# Designing a minibinder for an actinomycete carrier domain

A serine flanked by an aspartate and a leucine is the landmark of this site, on a carrier domain-containing protein from Actinomycetes. In carrier domains, such a serine typically bears the phosphopantetheine arm that holds biosynthetic intermediates. Every structure and binding outcome here is a computed prediction, with no measurement behind it.

Target: MYEVLKDILVSELQVREEDVLPTATREEVGLDSLAVLELATALHERLGIEVQDYELLDAGTLADVARLIAERQPGG

Starting binder, 92 residues: SEAELESRLSGADKRAIMNYIQSLIEENYDGLRERARRLLENQGVSDPSDAQIEATAQRMKAYAIRRNRRILMRRLVMEKRRAAGGGAAANQ

Predicted complex (target, then binder):
């Protein structure tokens, strides 16, 4: 899940690849509340995942976001 | 279908979704312009002008409105179906 998350952040949200680290927070990668909504939408469109933007805002690190994604992915 | 699910929303529901998206864009417009600058640079535009950045940000805004509106409408329809006590047979 982390590699899919990284691809969305870099290619769809224009986050610099060097800033995408498992230990980084959304603030450290520069994701504002609009970008977080767009992330939730991209996750739904690409993976079929139902996640609210507030859940992404409340996640600590990108590793935590990837864990949330894995828990919500259909089939496992 | 998505169109059928979307027809189940009131005008008030649709306006609330649009207002939410518009508010997020307004509150974060500087960030959207920075993302527009990065997009232009990724496409090979060195040192994009302010006019190029603004035009790109406006296109990104229009796309974000359409894309996020569709998904938020779908989520609201699904929430309303759960709240109405939709049985498993009704979901087939």
């Amino acid at each position: 899940m982390y590699e899919v998350l990284k691809d969305i952040l870099v290619s769809e949200l224009q986050v610099r690849e060097e800033d995408v680290l498992p230990t980084a927070t959304r603030e450290e990668v520069g994701l504002d509340s609009l970008a977080v909504l767009e992330l939730a939408t991209a996750l739904h469109e690409r993976l079929g995942i139902e996640v609210q933007d507030y859940e992404l805002l409340d996640a600590g690190t990108l590793a935590d976001v990837a864990r949330l994604i894995a828990e919500r992915q259909p089939g496992g | 279908s998505e169109a059928e699910l979307e027809s189940r929303l009131s005008g008030a529901d649709k306006r609330a979704i649009m207002n939410y998206i518009q508010s997020l864009i307004e509150e974060n417009y500087d960030g959207l312009r920075e993302r527009a600058r990065r997009l232009l640079e990724n496409q090979g535009v060195s040192d994009p002008s302010d006019a190029q950045i603004e035009a790109t940000a406006q296109r990104m805004k229009a796309y974000a409105i359409r894309r996020n509106r569709r998904i938020l409408m779908r989520r609201l329809v699904m929430e309303k179906r759960r709240a109405a006590g939709g049985g498993a047979a009704a979901n087939q």

The binder meets the target with its second helix, around positions 24 to 42, and its third, around 60 to 75. Each design changes the parent sequence, meaning the best binder so far. Changed residues always belong to the binder.

## Design 1: Arg35Gly, Ile71Lys

Q: Arg35 hydrogen-bonds to target Gln14 and the Leu13 backbone and pairs with Glu38. Ile71 rests against target Thr41 and His44. If we make Arg35Gly and Ile71Lys, do we lose predicted affinity?

A: Yes, it falls sharply, and the parent stays. Gly35 only grazes target Gln14, while Lys71 trades His44 for Ala40. Losing the arginine's polar network probably hurts, though the new charge at 71 may contribute.

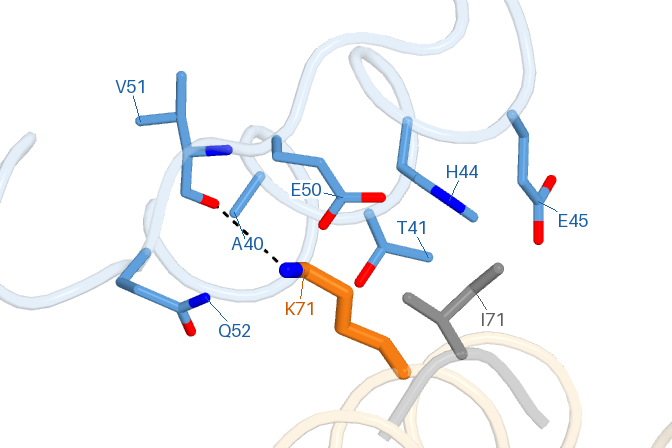
Ile71Lys near target Ala40, Thr41 and His44, with the old side chain gray, the new one orange and target residues blue. Each close-up shows one of several predicted models, with close polar atoms joined by dashes; the text goes by what most predictions agree on, which may be fewer bonds.

## Design 2: Arg35Leu, Arg67Ala

Q: Arg35 forms a salt bridge with target Glu38, and Arg67 with Glu12 and Glu45. Is the Arg35Leu, Arg67Ala variant predicted to bind more tightly than the parent?

A: No; modelled binding is far weaker, and both changes are dropped. The binder finds no reliable placement, plausibly because neither replacement can complement these glutamates.

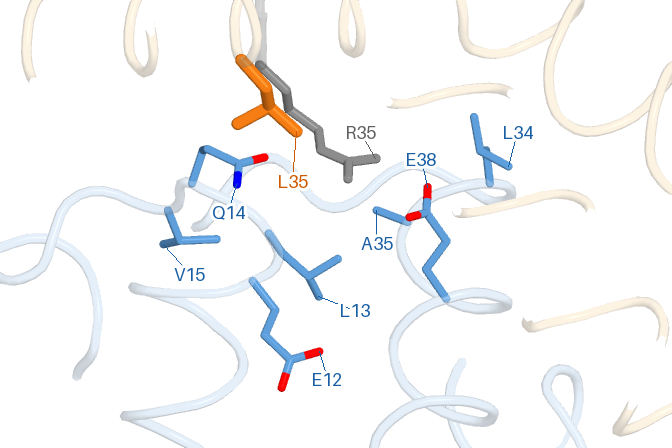
Arg35Leu, overlaid on the parent's pose, near target Leu13, Gln14 and Glu38.

## Design 3: Leu39Lys, Asn42Arg, Lys61Ala, Asn68Ala

Q: Leu39 brushes target Gln14, Asn42 and Lys61 have no lasting partners, and Asn68 touches target Leu37 and hydrogen-bonds to Thr41. What's the predicted outcome of Leu39Lys, Asn42Arg, Lys61Ala and Asn68Ala?

A: An improvement, making this the parent sequence. Lys39 lies against target Gln14, and Arg42 hydrogen-bonds to Gln14 and the Val10 backbone. Ala68 keeps the Leu37 contact, while Ala61 has no steady partner. The longer side chains may engage the target's Gln14 loop better, but no change can take sole credit.

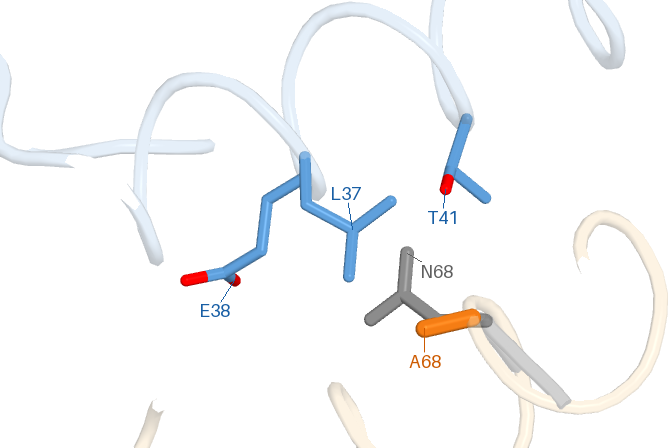
Asn68Ala beside target Leu37, Glu38 and Thr41.

## Design 4: Leu32Lys, Arg35Phe

Q: Leu32 contacts target Leu34, and Arg35 sits against target Leu13 and Gln14 while pairing with Glu38. What is the expected binding outcome of Leu32Lys with Arg35Phe?

A: Probably much diminished binding, so we keep the parent. No dependable complex emerges. The chemistry looks mismatched at both places, with a charge facing a leucine and an aromatic ring facing a carboxylate.

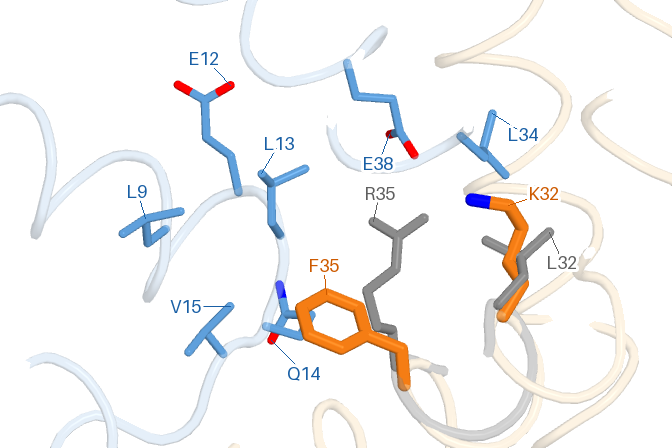
Arg35Phe and Leu32Lys, superimposed on the parent's pose, near target Leu13, Gln14, Leu34 and Glu38.

## Design 5: Leu32Lys, Arg38Leu, Ala64Arg, Ile71Glu

Q: Leu32 touches target Leu34, Ala64 touches Glu38, and Ile71 touches His44. Arg38 hydrogen-bonds to the target's Gln14 backbone, close to the like-charged Arg16. Is the Leu32Lys, Arg38Leu, Ala64Arg, Ile71Glu variant a predicted improvement or a regression?

A: A large regression, and the parent stands. Lys32 leaves target Leu34, Leu38 loses the backbone bond, and Glu71 shifts to Thr41. Arg64 gains a salt bridge to target Glu38, apparently too little to offset the rest.

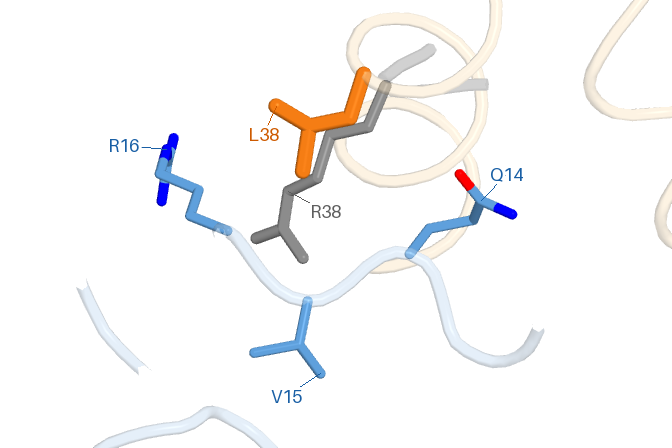
Arg38Leu beside target Gln14, Val15 and Arg16.

## Design 6: Lys39Leu, Ala68Asn

Q: Lys39 rests on target Gln14, and Ala68 on Leu37. Compared with the parent, does restoring the starting residues through Lys39Leu and Ala68Asn improve predicted binding?

A: No, it declines, so Lys39 and Ala68 stay. Leu39 still touches target Gln14 and Asn68 regains its bond to Thr41, but binder Ala64 loses target Glu38. At least one of these two positions evidently matters, and an extra hydrogen bond does not guarantee a gain.

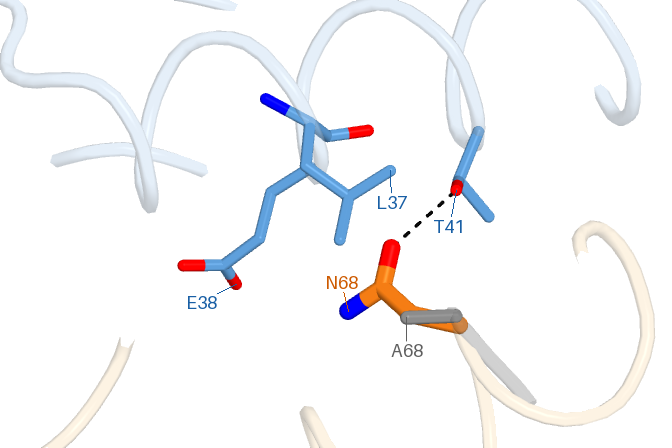
Ala68Asn near target Leu37, Glu38 and Thr41.

## Design 7: Arg35Leu, Arg75Phe

Q: Arg35 pairs with target Glu38, and Arg75 with Glu50 and Asp53. If we make Arg35Leu and Arg75Phe, do we lose modelled affinity?

A: Yes, a great deal, and neither change is kept. The binding arrangement becomes uncertain. Again, hydrophobic side chains replace arginines facing acidic residues, which likely explains the loss.

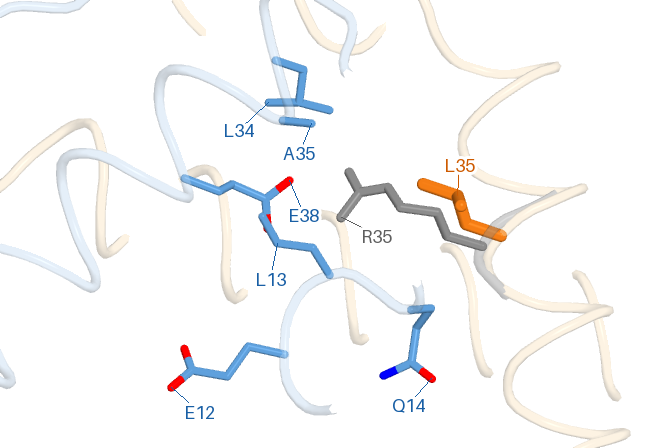
Arg35Leu, placed on the parent's pose, near target Leu13, Gln14 and Glu38.

## Design 8: Arg38Gln, Lys39Ile, Leu72Gln, Arg74Phe

Q: Arg38 bonds to the target's Gln14 backbone, Lys39 touches Gln14, Leu72 touches Leu37, and Arg74 engages His44 and Glu50. With Arg38Gln, Lys39Ile, Leu72Gln and Arg74Phe, is the binder predicted to hold more tightly?

A: No; computed binding is weaker, and the parent remains. Gln38 and Ile39 touch target Gln14, but the backbone bond is gone. Gln72 hardly reaches target Leu37, and Phe74 meets His44 without polar bonds. The cost may be spread among these losses.

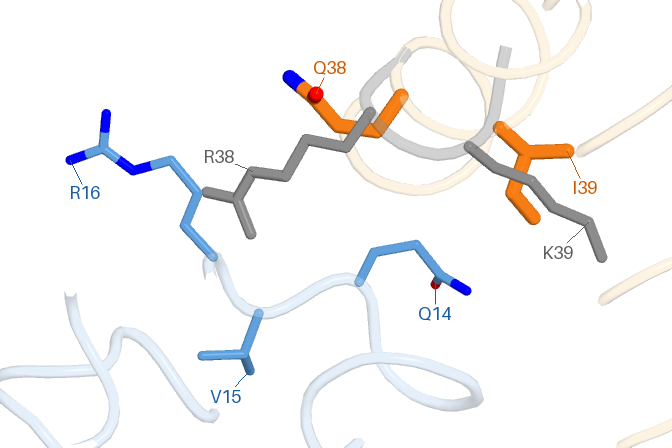
Arg38Gln and Lys39Ile beside target Gln14, Val15 and Arg16.

## Design 9: Arg38Asn, Ile71Phe

Q: Arg38 bonds to the target's Gln14 backbone while lying near Arg16, and Ile71 contacts only target His44. What's the computed outcome of Arg38Asn with Ile71Phe?

A: An improvement, and this becomes the parent sequence. Asn38 preserves the backbone bond without placing a positive charge beside target Arg16. Phe71 spreads across target Leu37, Ala40, Thr41 and His44. Less repulsion and fuller packing may both help.

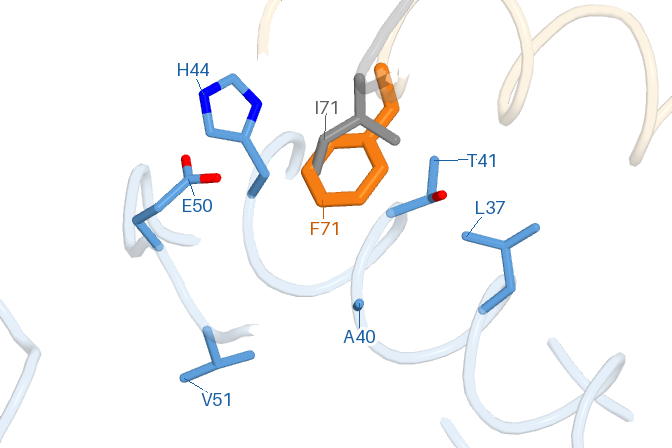
Ile71Phe against target Leu37, Ala40, Thr41 and His44.

## Design 10: Gly31Asn, Asn38His, Arg70Phe, Arg75Ser

Q: Gly31 and Arg70 skim target Asp32 and Glu45, respectively. Asn38 bonds to the target's Gln14 backbone, and Arg75 to Gln52 and Asp53. What do we expect from Gly31Asn, Asn38His, Arg70Phe and Arg75Ser?

A: Probably diminished binding, so the parent is retained. Asn31 adds hydrogen bonds to target Gly30 and Asp32, His38 keeps the backbone bond, and Phe70 finds no partner. Ser75 holds target Gln52 but cannot form the Asp53 salt bridge, one possible cause.

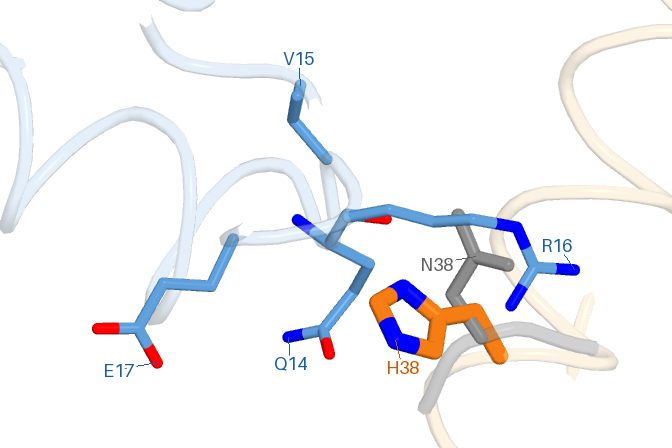
Asn38His near target Gln14, Val15 and Arg16.

## Design 11: Leu24Val, Arg42Trp, Arg74Lys, Arg75Leu

Q: Leu24 touches target Leu34 and Leu37. Arg42 bonds to target Val10 and Gln14, Arg74 to His44 and Glu50, and Arg75 to Gln52 and Asp53. Do Leu24Val, Arg42Trp, Arg74Lys and Arg75Leu make a modelled improvement or a regression?

A: A severe regression, and all are discarded. Val24 loses target Leu37. Trp42, Lys74 and Leu75 still touch the target, but without the arginines' hydrogen bonds or salt bridges, suggesting that bulk cannot replace them all.

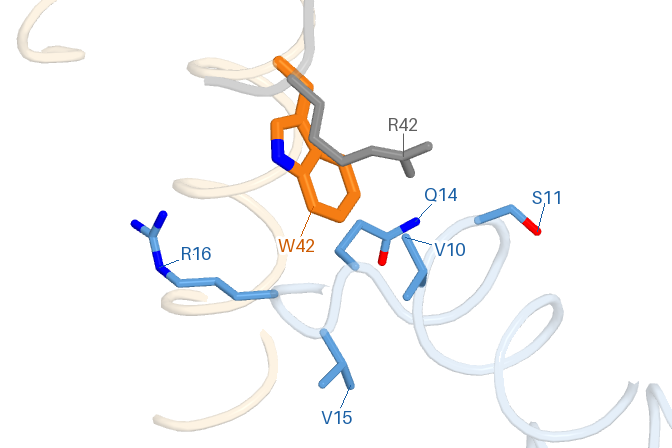
Arg42Trp beside target Val10, Gln14 and Val15.

## Design 12: Ser10Thr, Ile25Val

Q: Ser10, in a binder loop, has no steady partner, and Ile25 leans on target Leu34. Does the Ser10Thr, Ile25Val version have better predicted binding than the parent?

A: No, it is on a par, and the parent stays. Thr10 remains uninvolved and Val25 still reaches target Leu34, so a smaller hydrophobic residue seems sufficient.

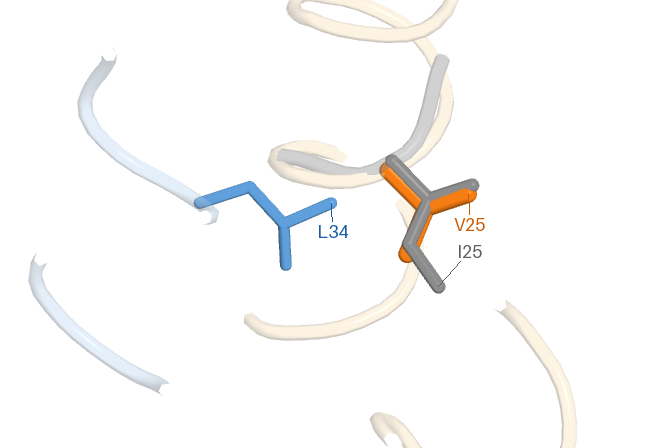
Ile25Val next to target Leu34.

## Design 13: Ala68Leu, Arg74Thr

Q: Ala68 touches target Leu37, while Arg74 bonds to target His44 and Glu50. If we make Ala68Leu and Arg74Thr, do we lose predicted affinity?

A: No, it is roughly kept, though the parent is not replaced. Leu68 contacts target Leu37 and Glu38, while Thr74 scarcely meets His44. Either Arg74's bonds are dispensable or the added packing compensates.

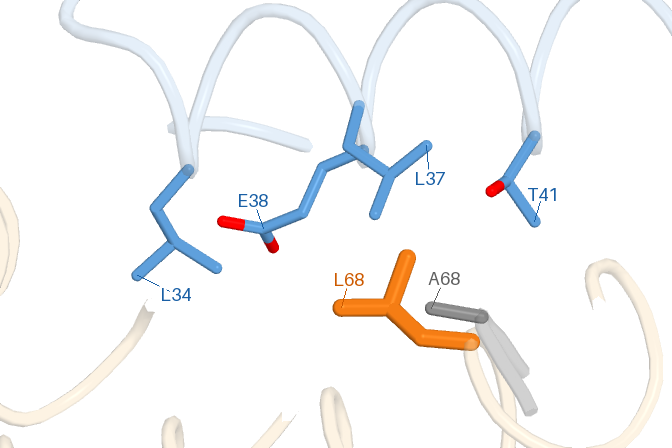
Ala68Leu among target Leu34, Leu37, Glu38 and Thr41.

## Design 14: Asn28His, Arg74Trp

Q: Asn28 hydrogen-bonds to the target's landmark Ser33 and touches Asp32 and Leu34. Arg74 bonds to target His44 and Glu50. Is the Asn28His, Arg74Trp variant predicted to bind more tightly?

A: No, modelled binding is essentially unchanged, and we keep the parent. Both rings lie against the same target residues without the polar bonds, so surface contact may be enough here.

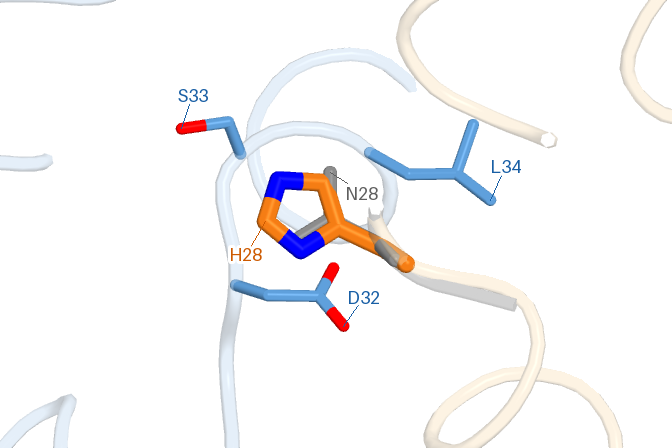
Asn28His beside target Asp32, Ser33 and Leu34.

## Design 15: Lys39Thr, Phe71Leu

Q: Lys39 contacts target Gln14, and Phe71 spans target Leu37, Ala40, Thr41 and His44. What's the predicted outcome of Lys39Thr with Phe71Leu?

A: A reduction, leaving the parent in place. Thr39 adds a hydrogen bond to target Gln14, but Leu71 no longer reaches Leu37. The smaller side chain may cover this patch less well, although position 39 could share the blame.

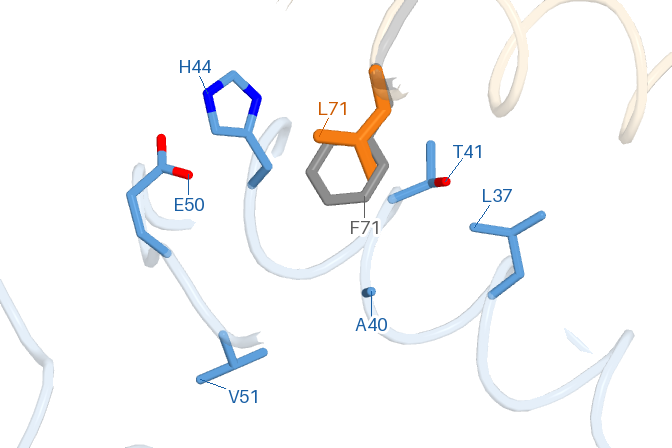
Phe71Leu near target Leu37, Ala40, Thr41 and His44.

## Design 16: Leu32Met, Lys39Ile, Glu41Arg, Arg74Lys

Q: Leu32 touches target Leu34, Lys39 touches Gln14, Glu41 has no lasting contact, and Arg74 bonds to His44 and Glu50. What is the expected outcome of Leu32Met, Lys39Ile, Glu41Arg and Arg74Lys?

A: Probably much weaker binding, so none is adopted. Met32 and Ile39 keep their partners, Lys74 loses its polar bonds, and Arg41 approaches target Arg16. Repulsion is a plausible contributor, since losing Arg74's bonds is tolerated in other designs.

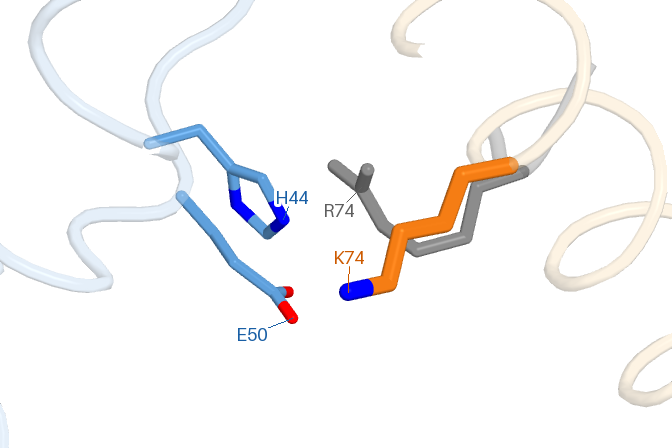
Arg74Lys beside target His44 and Glu50.

## Design 17: Asn38Gln, Phe71Leu

Q: Asn38 bonds to the target's Gln14 backbone, and Phe71 covers the patch from target Leu37 to His44. Is the Asn38Gln, Phe71Leu variant a predicted improvement or a regression?

A: A regression, and the parent holds. The longer Gln38 loses the backbone bond and only brushes target Gln14 and Arg16, while Leu71 again misses Leu37. Precise fit appears to matter more than chemical similarity.

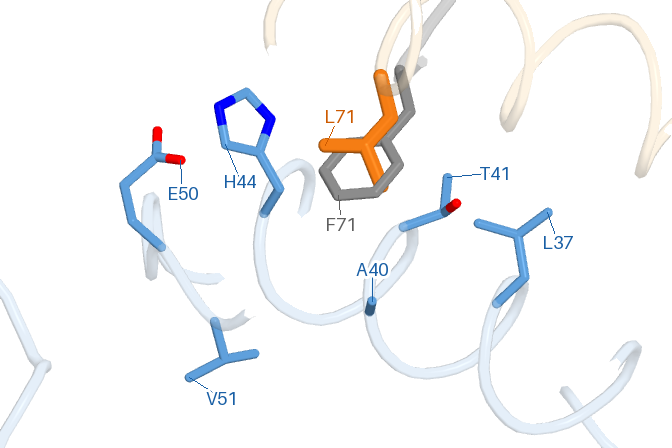
Phe71Leu facing target Leu37, Ala40, Thr41 and His44.

## What the predictions favor

The best binder is design 9, predicted to bind far better than the start. It carries Arg38Asn, Leu39Lys, Asn42Arg, Lys61Ala, Asn68Ala and Ile71Phe.

Final binder: SEAELESRLSGADKRAIMNYIQSLIEENYDGLRERARNKLERQGVSDPSDAQIEATAQRMAAYAIRRARRFLMRRLVMEKRRAAGGGAAANQ

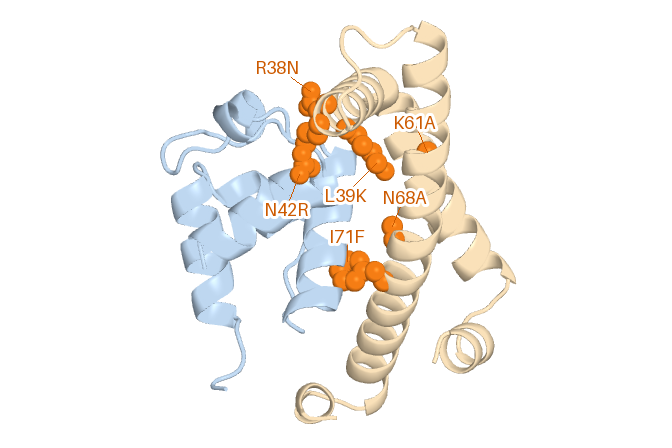
The whole final complex, with the target pale blue, the binder pale orange and side chains that differ from the start as orange spheres.

The predictions favor hydrophobic cover for target Leu34 and Leu37, supplied by binder positions 24, 25, 32, 68 and 72, with phenylalanine at 71 extending across Ala40, Thr41 and His44. Around target Gln14, they favor polar partners on the binder: a short, neutral asparagine at 38, lysine at 39 and arginine at 42. Binder arginines at 35, 67 and 75 suit the target's Glu38, Glu12 and Glu45, and Asp53, respectively. Positions 28 and 74 appear more forgiving.

Because changes come in groups, individual contributions remain inferences. Still, the predictions argue against charged residues at binder positions 32 and 71, added positive charge near target Arg16, and especially replacing binder Arg35, whose loss always accompanies a large drop in predicted binding.